The starting design is a nanobody directed at a rhodanese-like domain-containing protein from a Saprospiraceae bacterium.

Target: MRFLFSFFIIFVLFSCKNNVADTVITDQHQQSERQITTNEPITKNIEADEAKKMLESNPDIMVLDVRTPEETNQGILQKAIIIDIYDPGFNAKIDQLDKEKTYIVYCAAGGRSATACQMMTEKGFKKLYNLSGGYRAWNK

Starting nanobody: QVQLVESGGGLVQVGGSLRLSCVVSGSISSFNLVGWYRQAPGKRREMVADINIDGIADYAGSVKGRFTISRDNAKKTSYLQMNNVKPEDTGVYYCRLIQSDHYWGQGTQVTVSS

Computed backbone of the complex, before any changes:
């Protein structure tokens, strides 16, 4: 008769741990930060000041502009490779890049370039940095 | 199998409004870009607007302030709200999904008349 009470108490404690899991839900921001720090992301967001320091320290870092011709005709980051994410040849042109190099990828605001980074990650690119705030933030 | 279906095209008077919809069927990745292109008679297909999974949008200069792109990720649907339309907005409007591959809809005609 002692076995049934022991199993019931353990089952109740397991239910209480499920309520602790709701606390983990409130830590979603911390989980995201933890995933970023523990999963050294292939795509990492960087701010303009950090990106400028990286380029000063390592001239081998490539810069990729994924904007439209209308945008790039009005200015690009120095020595940027230009491959418009909407170009029908985008994937073929990305496939020709050296996947072992480090890339800072940007667009106008950071949205298109975040998508480009994920596409490049699937293609086996090793080190990708998405410029948060894009070209707009660079000129501030 | 990913398919894109546009709807909402048609005839609209100059200065009027029209709302385009694009429904995606099939698998959508957690990293995608939804956009709208247009092709006017005798011209290249050109980007109009795009929006990423997080709602960060960009616009072609010719439509900025008049058009609004939005998305409902739960419904796998994007919307292009076209306000204050002009004759140069006439063309076939194509929905595009960019994820691990690029996908196009068949297009929907928009005709702006005076």
């Amino acid at each position: 008769m002692r076995f049934l009470f022991s199993f019931f108490i353990i089952f109740v404690l397991f239910s209480c741990k499920n309520n602790v899991a709701d606390t983990v839900i409130t830590d979603q921001h911390q989980q995201s930060e933890r995933q970023i720090t523990t999963n050294e992301p292939i795509t990492k967001n960087i701010e303009a000041d950090e990106a400028k320091k990286m380029l000063e320290s390592n001239p081998d870092i490539m810069v990729l502009d994924v904007r439209t011709p209308e945008e790039t005709n009005q200015g690009i980051l120095q020595k940027a490779i230009i491959i418009d994410i909407y170009d029908p040849g985008f994937n073929a042109k990305i496939d020709q890049l050296d996947k072992e190099k480090t890339y800072i990828v940007y667009c106008a605001a950071g949205g298109r370039s975040a998508t480009a980074c994920q596409m490049m990650t699937e293609k086996g690119f090793k080190k990708l940095y998405n410029l948060s705030g894009g070209y707009r933030a660079w000129n501030k | 199998q990913v398919q894109l279906v546009e709807s909402g095209g048609g005839l609209v008077q100059v200065g009027g409004s029209l709302r385009l919809s694009c429904v995606v069927s099939g698998s959508i990745s957690s990293f995608n870009l939804v956009g709208w292109y247009r092709q006017a008679p005798g011209k290249r297909r050109e980007m109009v607007a795009d929006i990423n999974i997080d709602g960060i949008a960009d616009y072609a200069g010719s439509v900025k302030g008049r058009f609004t792109i939005s998305r409902d990720n739960a419904k796998k649907t994007s919307y292009l709200q076209m306000n204050n339309v002009k004759p140069e907005d006439t063309g076939v409007y194509y929905c595009r999904l960019i994820q691990s591959d690029h996908y196009w809809g068949q297009g929907t005609q928009v005709t702006v008349s005076s």

Numbering is sequential along each chain, not by an antibody scheme. All structures, and all verdicts on whether binding rises, falls or holds, are computed rather than measured.

The binder's L33, Y37, D50, R96 and I98 surround target Y86. D50 hydrogen-bonds to that tyrosine and forms a salt bridge with target R112, while D58 pairs with target R112 and R136. N52 and I56 rest against target G111, and F31 lies on target Q118, M119 and E122. Each variant changes the incumbent, the best binder so far.

## Variant 1

What do N52T, D58Y and D101V do together?

Result: Predicted binding is reduced. The changes alter a CDR2 contact with target G111, remove the charge paired with target R112 and R136, and replace a CDR3 residue without steady contacts. The variant cannot be placed reliably, and no single change can be blamed.

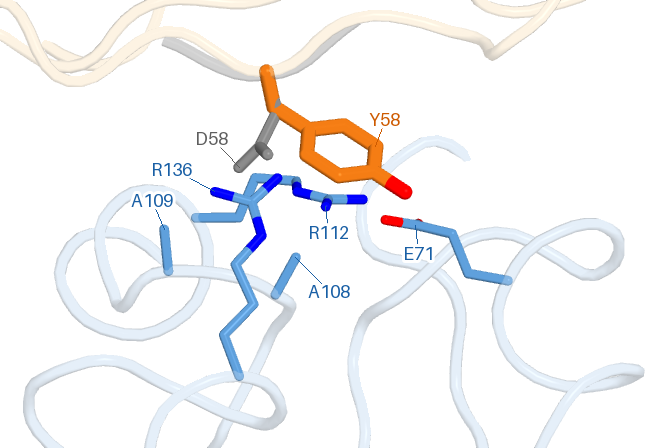
D58Y overlaid on the earlier pose near target R112 and R136, with the old side chain gray, the new orange and target residues blue. The close-ups each come from a single predicted structure, whose polar contacts are dashed; the text follows the consensus of the predictions, so the two can differ.

## Variant 2

How does D58Y fare with G35W and H102Y?

Result: Computed binding goes down. G35 had no steady contact, and H102 only grazed target I85 and D87. Both gain bulk, but the new pose is too uncertain to separate their effects from that of D58Y.

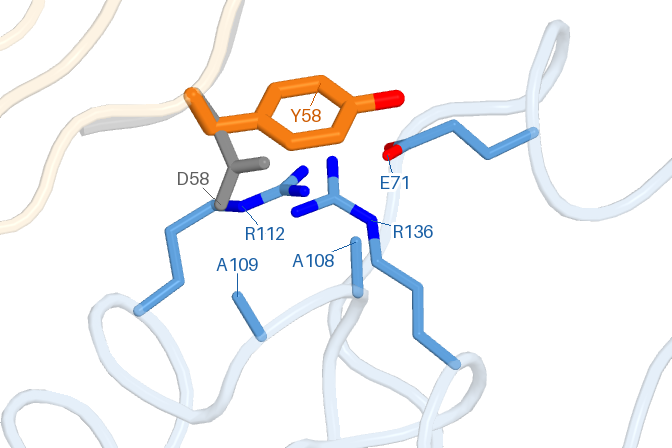
D58Y overlaid on the earlier pose near target E71, R112 and R136.

## Variant 3

What happens with I56Y alone?

Result: This is a predicted loss. I56 in CDR2 lay against target G111. No dependable pose emerges, but a tyrosine may be too large so close to the target's backbone.

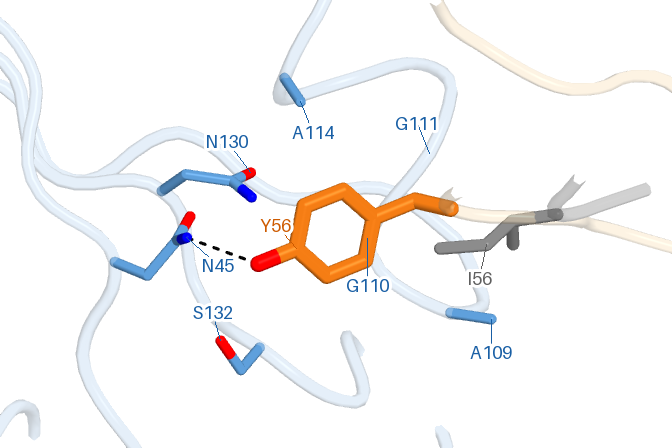
I56Y beside target A109, G110 and G111.

## Variant 4

What follows from F31K, G35R and D50Y?

Result: Predicted binding falls sharply, and the placement is unreliable. The changes add positive charge to CDR1 and remove the acid that held target Y86 and R112, plausibly a poor trade near an arginine.

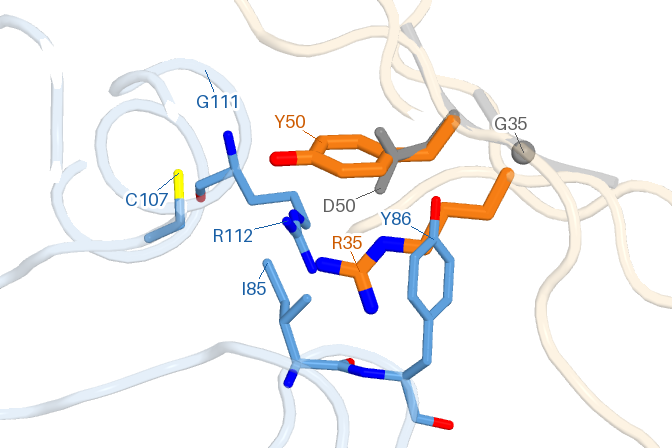
D50Y and G35R overlaid on the earlier pose near target Y86 and R112.

## Variant 5

How do Y59E and I98L affect the design?

Result: Predicted binding is improved, and this variant becomes the incumbent. In CDR3, L98 meets target I85, whereas I98 met Y86 and M119. In CDR2, E59 brushes target R136, where Y59 had no steady contact. Hydrophobic fit or charge attraction could each contribute.

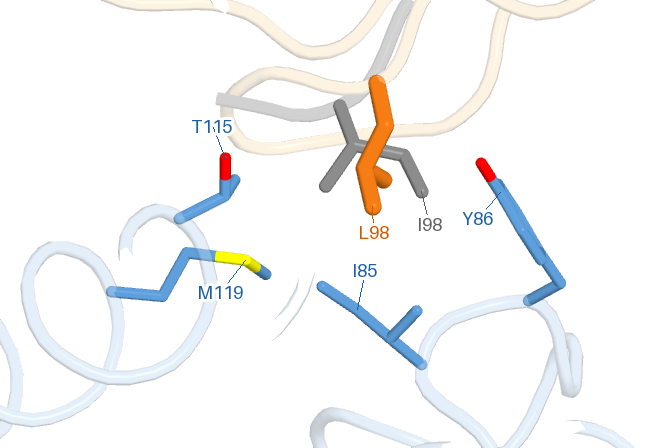
I98L among target I85, Y86 and M119.

## Variant 6

What does F31I do?

Result: Predicted binding is essentially unchanged, so the incumbent stays. F31 touched target M119 and I31 has no steady partner, suggesting that this CDR1 contact matters little.

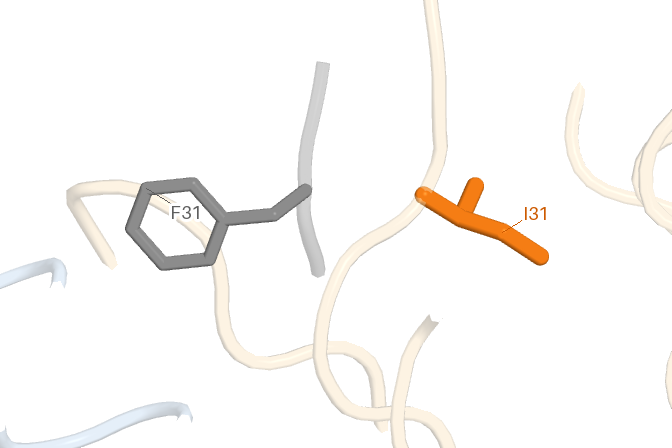
F31I, with the old binder overlaid on the new pose and no target residue close enough to draw.

## Variant 7

What comes of I53R, E59Y and D101G?

Result: The combination is computed to be unfavorable. R53 in CDR2 gains a hydrogen bond to target Q118, position 59 still skims target R136, and position 101 still has no steady contact. The contacts do not explain the loss.

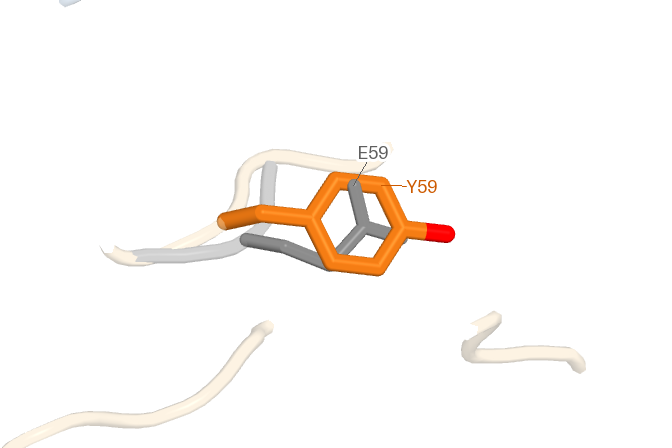
E59Y, with no target residue close enough to draw.

## Variant 8

How does the pair F31L and L98F fare?

Result: Computed binding goes down. L31 loses target M119, while F98 keeps target I85 and adds Y86 and M119. Since losing that position 31 contact was harmless before, the ring at 98 is the likelier cause, despite its wider reach.

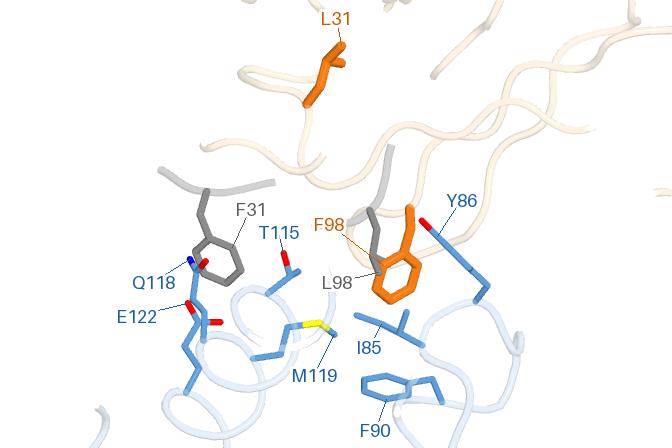
L98F and F31L near target I85, Y86 and M119.

## Variant 9

What do L33H, I56V and S100G bring?

Result: They bring a large predicted loss, with no trustworthy pose. L33 in CDR1 nestled among target I85, Y86, R112 and T115, where a polar histidine may fit poorly. However, I56's contacts with target A109 and G111, and S100's slight touch on target N91, are also affected.

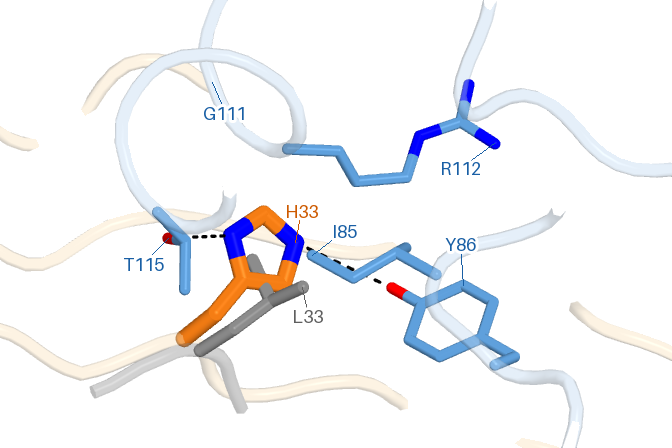
L33H among target I85, Y86, R112 and T115.

## Variant 10

What is the effect of I56T?

Result: Predicted binding is reduced. T56 touches target G110 and G111 instead of A109 and G111. With both threonine and tyrosine unfavorable, this loop seems to prefer a midsized nonpolar partner.

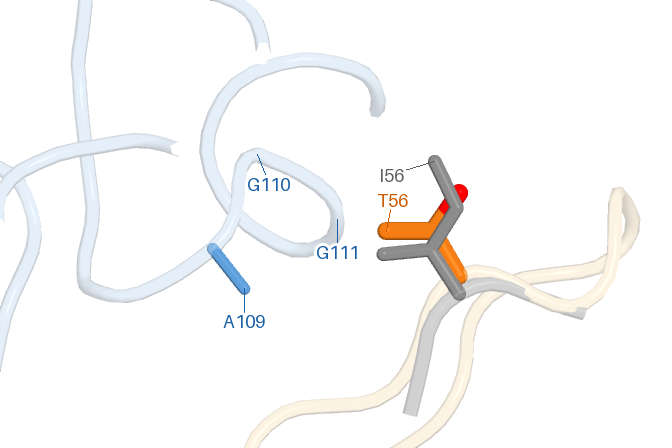
I56T against target A109, G110 and G111.

## Variant 11

What does D58Y do by itself?

Result: Computed binding goes up, giving a new incumbent. D58 formed salt bridges with target R112 and R136 but sat near the like-charged E71. Y58 hydrogen-bonds to target E71 and lies against A108 and R136, so replacing repulsion with a bond probably helps.

Elsewhere, binder N32 bonds to target T115, binder K64 meets target R136, and binder M47 gains target Y86 as Y37 loses it. The earlier losses with D58Y may reflect its companion changes or the different background.

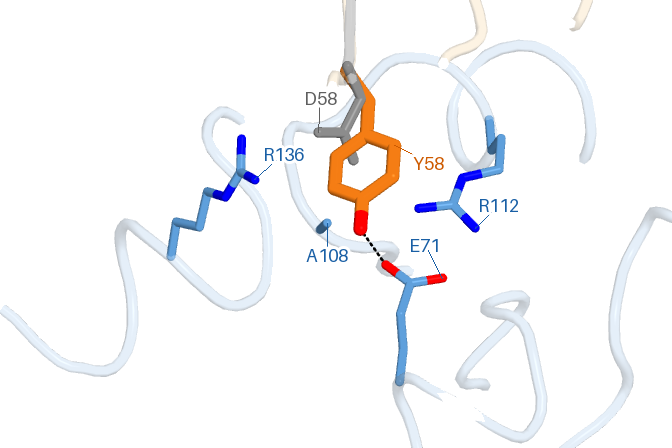
D58Y among target E71, A108, R112 and R136.

## Variant 12

How do S30R, F31W and S100G combine?

Result: They yield a predicted gain and are carried forward. F31 had no steady contact by now, whereas W31 covers target Q118, M119 and E122 and hydrogen-bonds to E122. Position 30 stays free, position 100 still grazes target N91, and binder N32 loses its bonds to target T115 and Q118. Tryptophan is a possible cause, but is not tested alone.

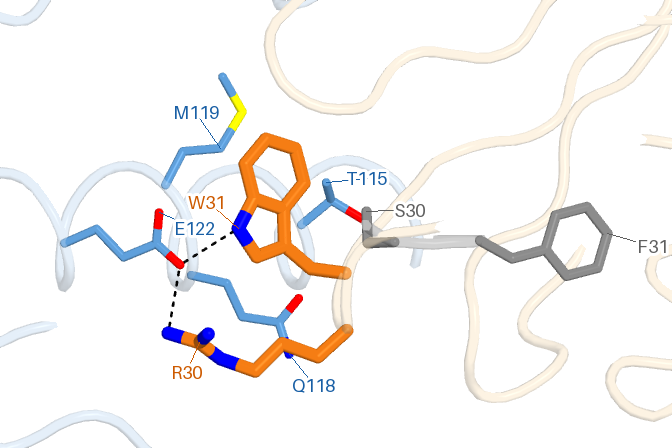
F31W and S30R near target Q118, M119 and E122, with the old binder overlaid on the new pose.

## Variant 13

What happens with W31F, R96F and H102L?

Result: Predicted binding is improved, and this becomes the incumbent. Position 31 gives up its contacts, so they appear dispensable. CDR3 positions 96 and 102 still touch target Y86, now with nonpolar side chains that may suit its ring better.

Binder Y37, M47 and I56 gain target Y86, T68 and A109, respectively. Binder L33, N52 and L98 lose target I85, a backbone bond to G111, and Y86, respectively.

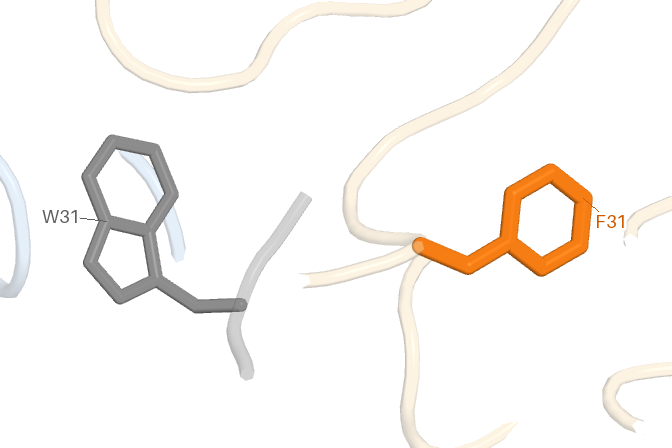
W31F, with the old binder overlaid on the new pose and no target residue close enough to draw.

## Variant 14

What follows from Y58I, E59D and L102W?

Result: Computed binding drops steeply, and the pose is uncertain. The changes remove the hydroxyl bonded to target E71, shorten the acid near target R136 and add bulk beside target Y86. Any of these could contribute.

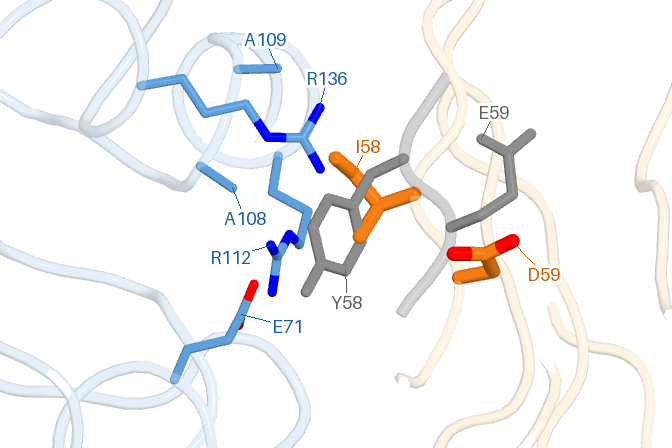
Y58I and E59D near target E71, R112 and R136.

## Variant 15

How does Y58I fare with R30A?

Result: The pair is computed to be unfavorable. I58 touches target A108 and A109 but loses E71, R112 and R136. A30 lacks the hydrogen bond to target Q118 that R30 makes in the incumbent, and binder M47 leaves target T68. Either lost hydrogen bond may matter.

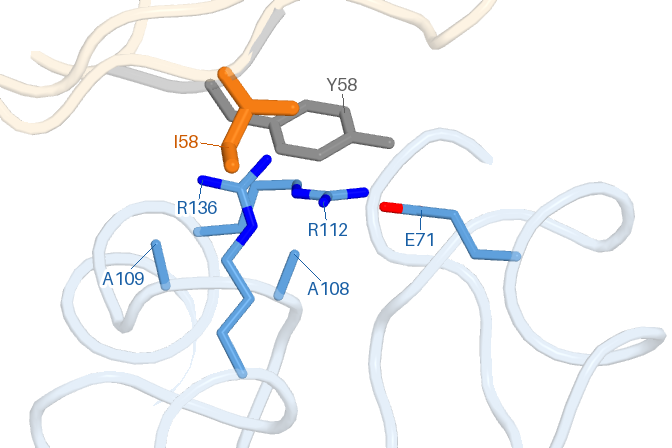
Y58I among target E71, A108, A109 and R136.

## Variant 16

What do L33Y, D50S and G100R do?

Result: Predicted binding is greatly reduced, with no reliable placement. L33 and D50 both engaged target Y86 and R112, while G100 only skimmed target N91 and M119. Crowding at 33 and the missing charge at 50 are plausible causes.

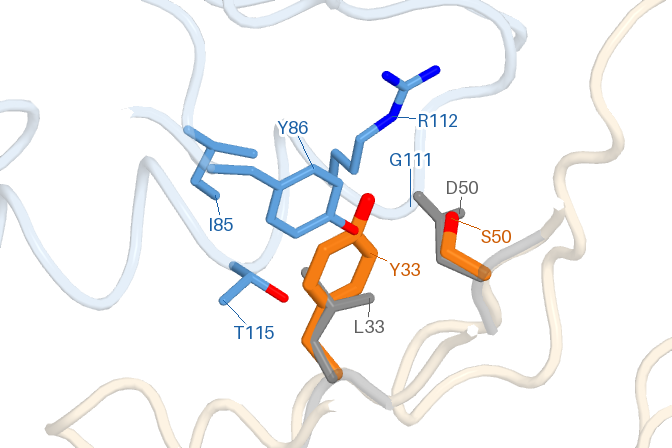
L33Y and D50S overlaid on the earlier pose near target Y86 and R112.

## Variant 17

What does D50V do alone?

Result: The predicted loss is large, and no credible pose remains. Valine can neither hydrogen-bond to target Y86 nor pair with target R112. This single CDR2 change suggests that the aspartate anchors the interface.

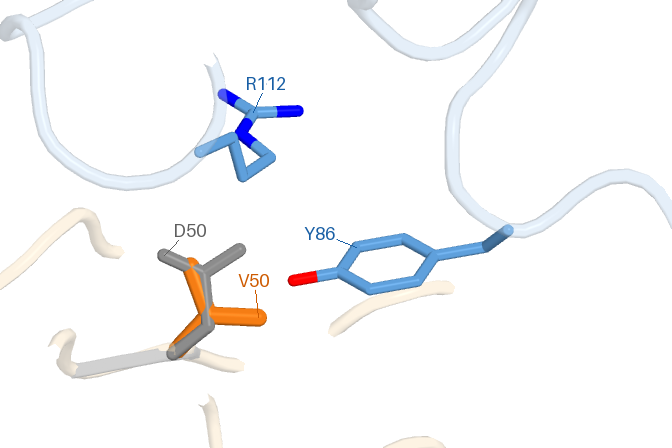
D50V overlaid on the earlier pose beside target Y86 and R112.

## Variant 18

What comes of R30S, L33V and Y58F?

Result: Computed binding goes far down. S30 loses the bond to target Q118. V33 keeps target T115 but loses Y86 and R112. F58 still touches target E71, A108 and R136, but loses R112 and cannot bond to E71. New contacts from binder F31 to target Q118 and binder L98 to target Y86 apparently do not compensate.

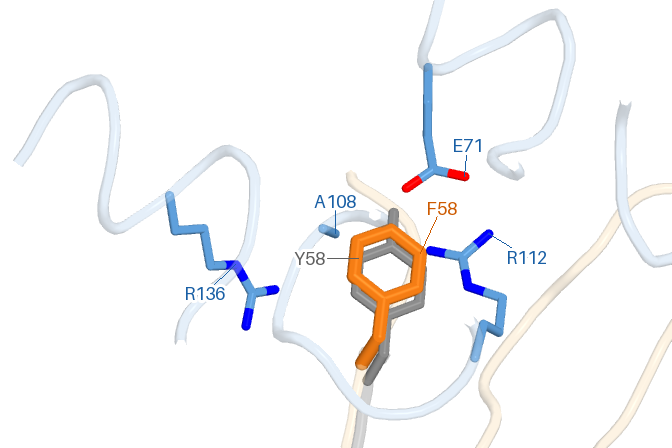
Y58F among target E71, A108, R112 and R136.

## What this target wants

Variant 13 is the best overall, with a confidently modelled interface and predicted binding far better than at the start. It carries S30R, D58Y, Y59E, R96F, I98L, S100G and H102L.

Final nanobody: QVQLVESGGGLVQVGGSLRLSCVVSGSISRFNLVGWYRQAPGKRREMVADINIDGIAYEAGSVKGRFTISRDNAKKTSYLQMNNVKPEDTGVYYCFLLQGDLYWGQGTQVTVSS

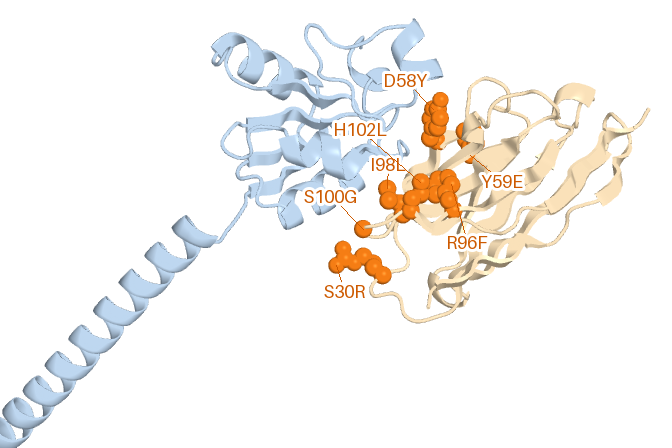
The final complex, with the target pale blue, the binder pale orange and side chains that differ from the start as orange spheres.

The predictions favor an interface centered on target Y86 and R112, with binder D50 bonding to both and L33 fitted against them. Binder Y37, M47, F96 and L102 give Y86 a largely nonpolar surround, and L98 covers target I85. Tyrosine at binder position 58 offers a hydroxyl to target E71 and a ring to A108, R112 and R136, while isoleucine at 56 suits the target's A109–G111 loop. At the edge, binder R30 and N32 bond to target Q118, and position 31 appears more forgiving.

The clearest predicted penalties come from removing the acid at 50 or putting tyrosine or threonine at 56. Replacing L33 or Y58, or placing phenylalanine at 98, also looks unfavorable, though these changes were only tested in combinations.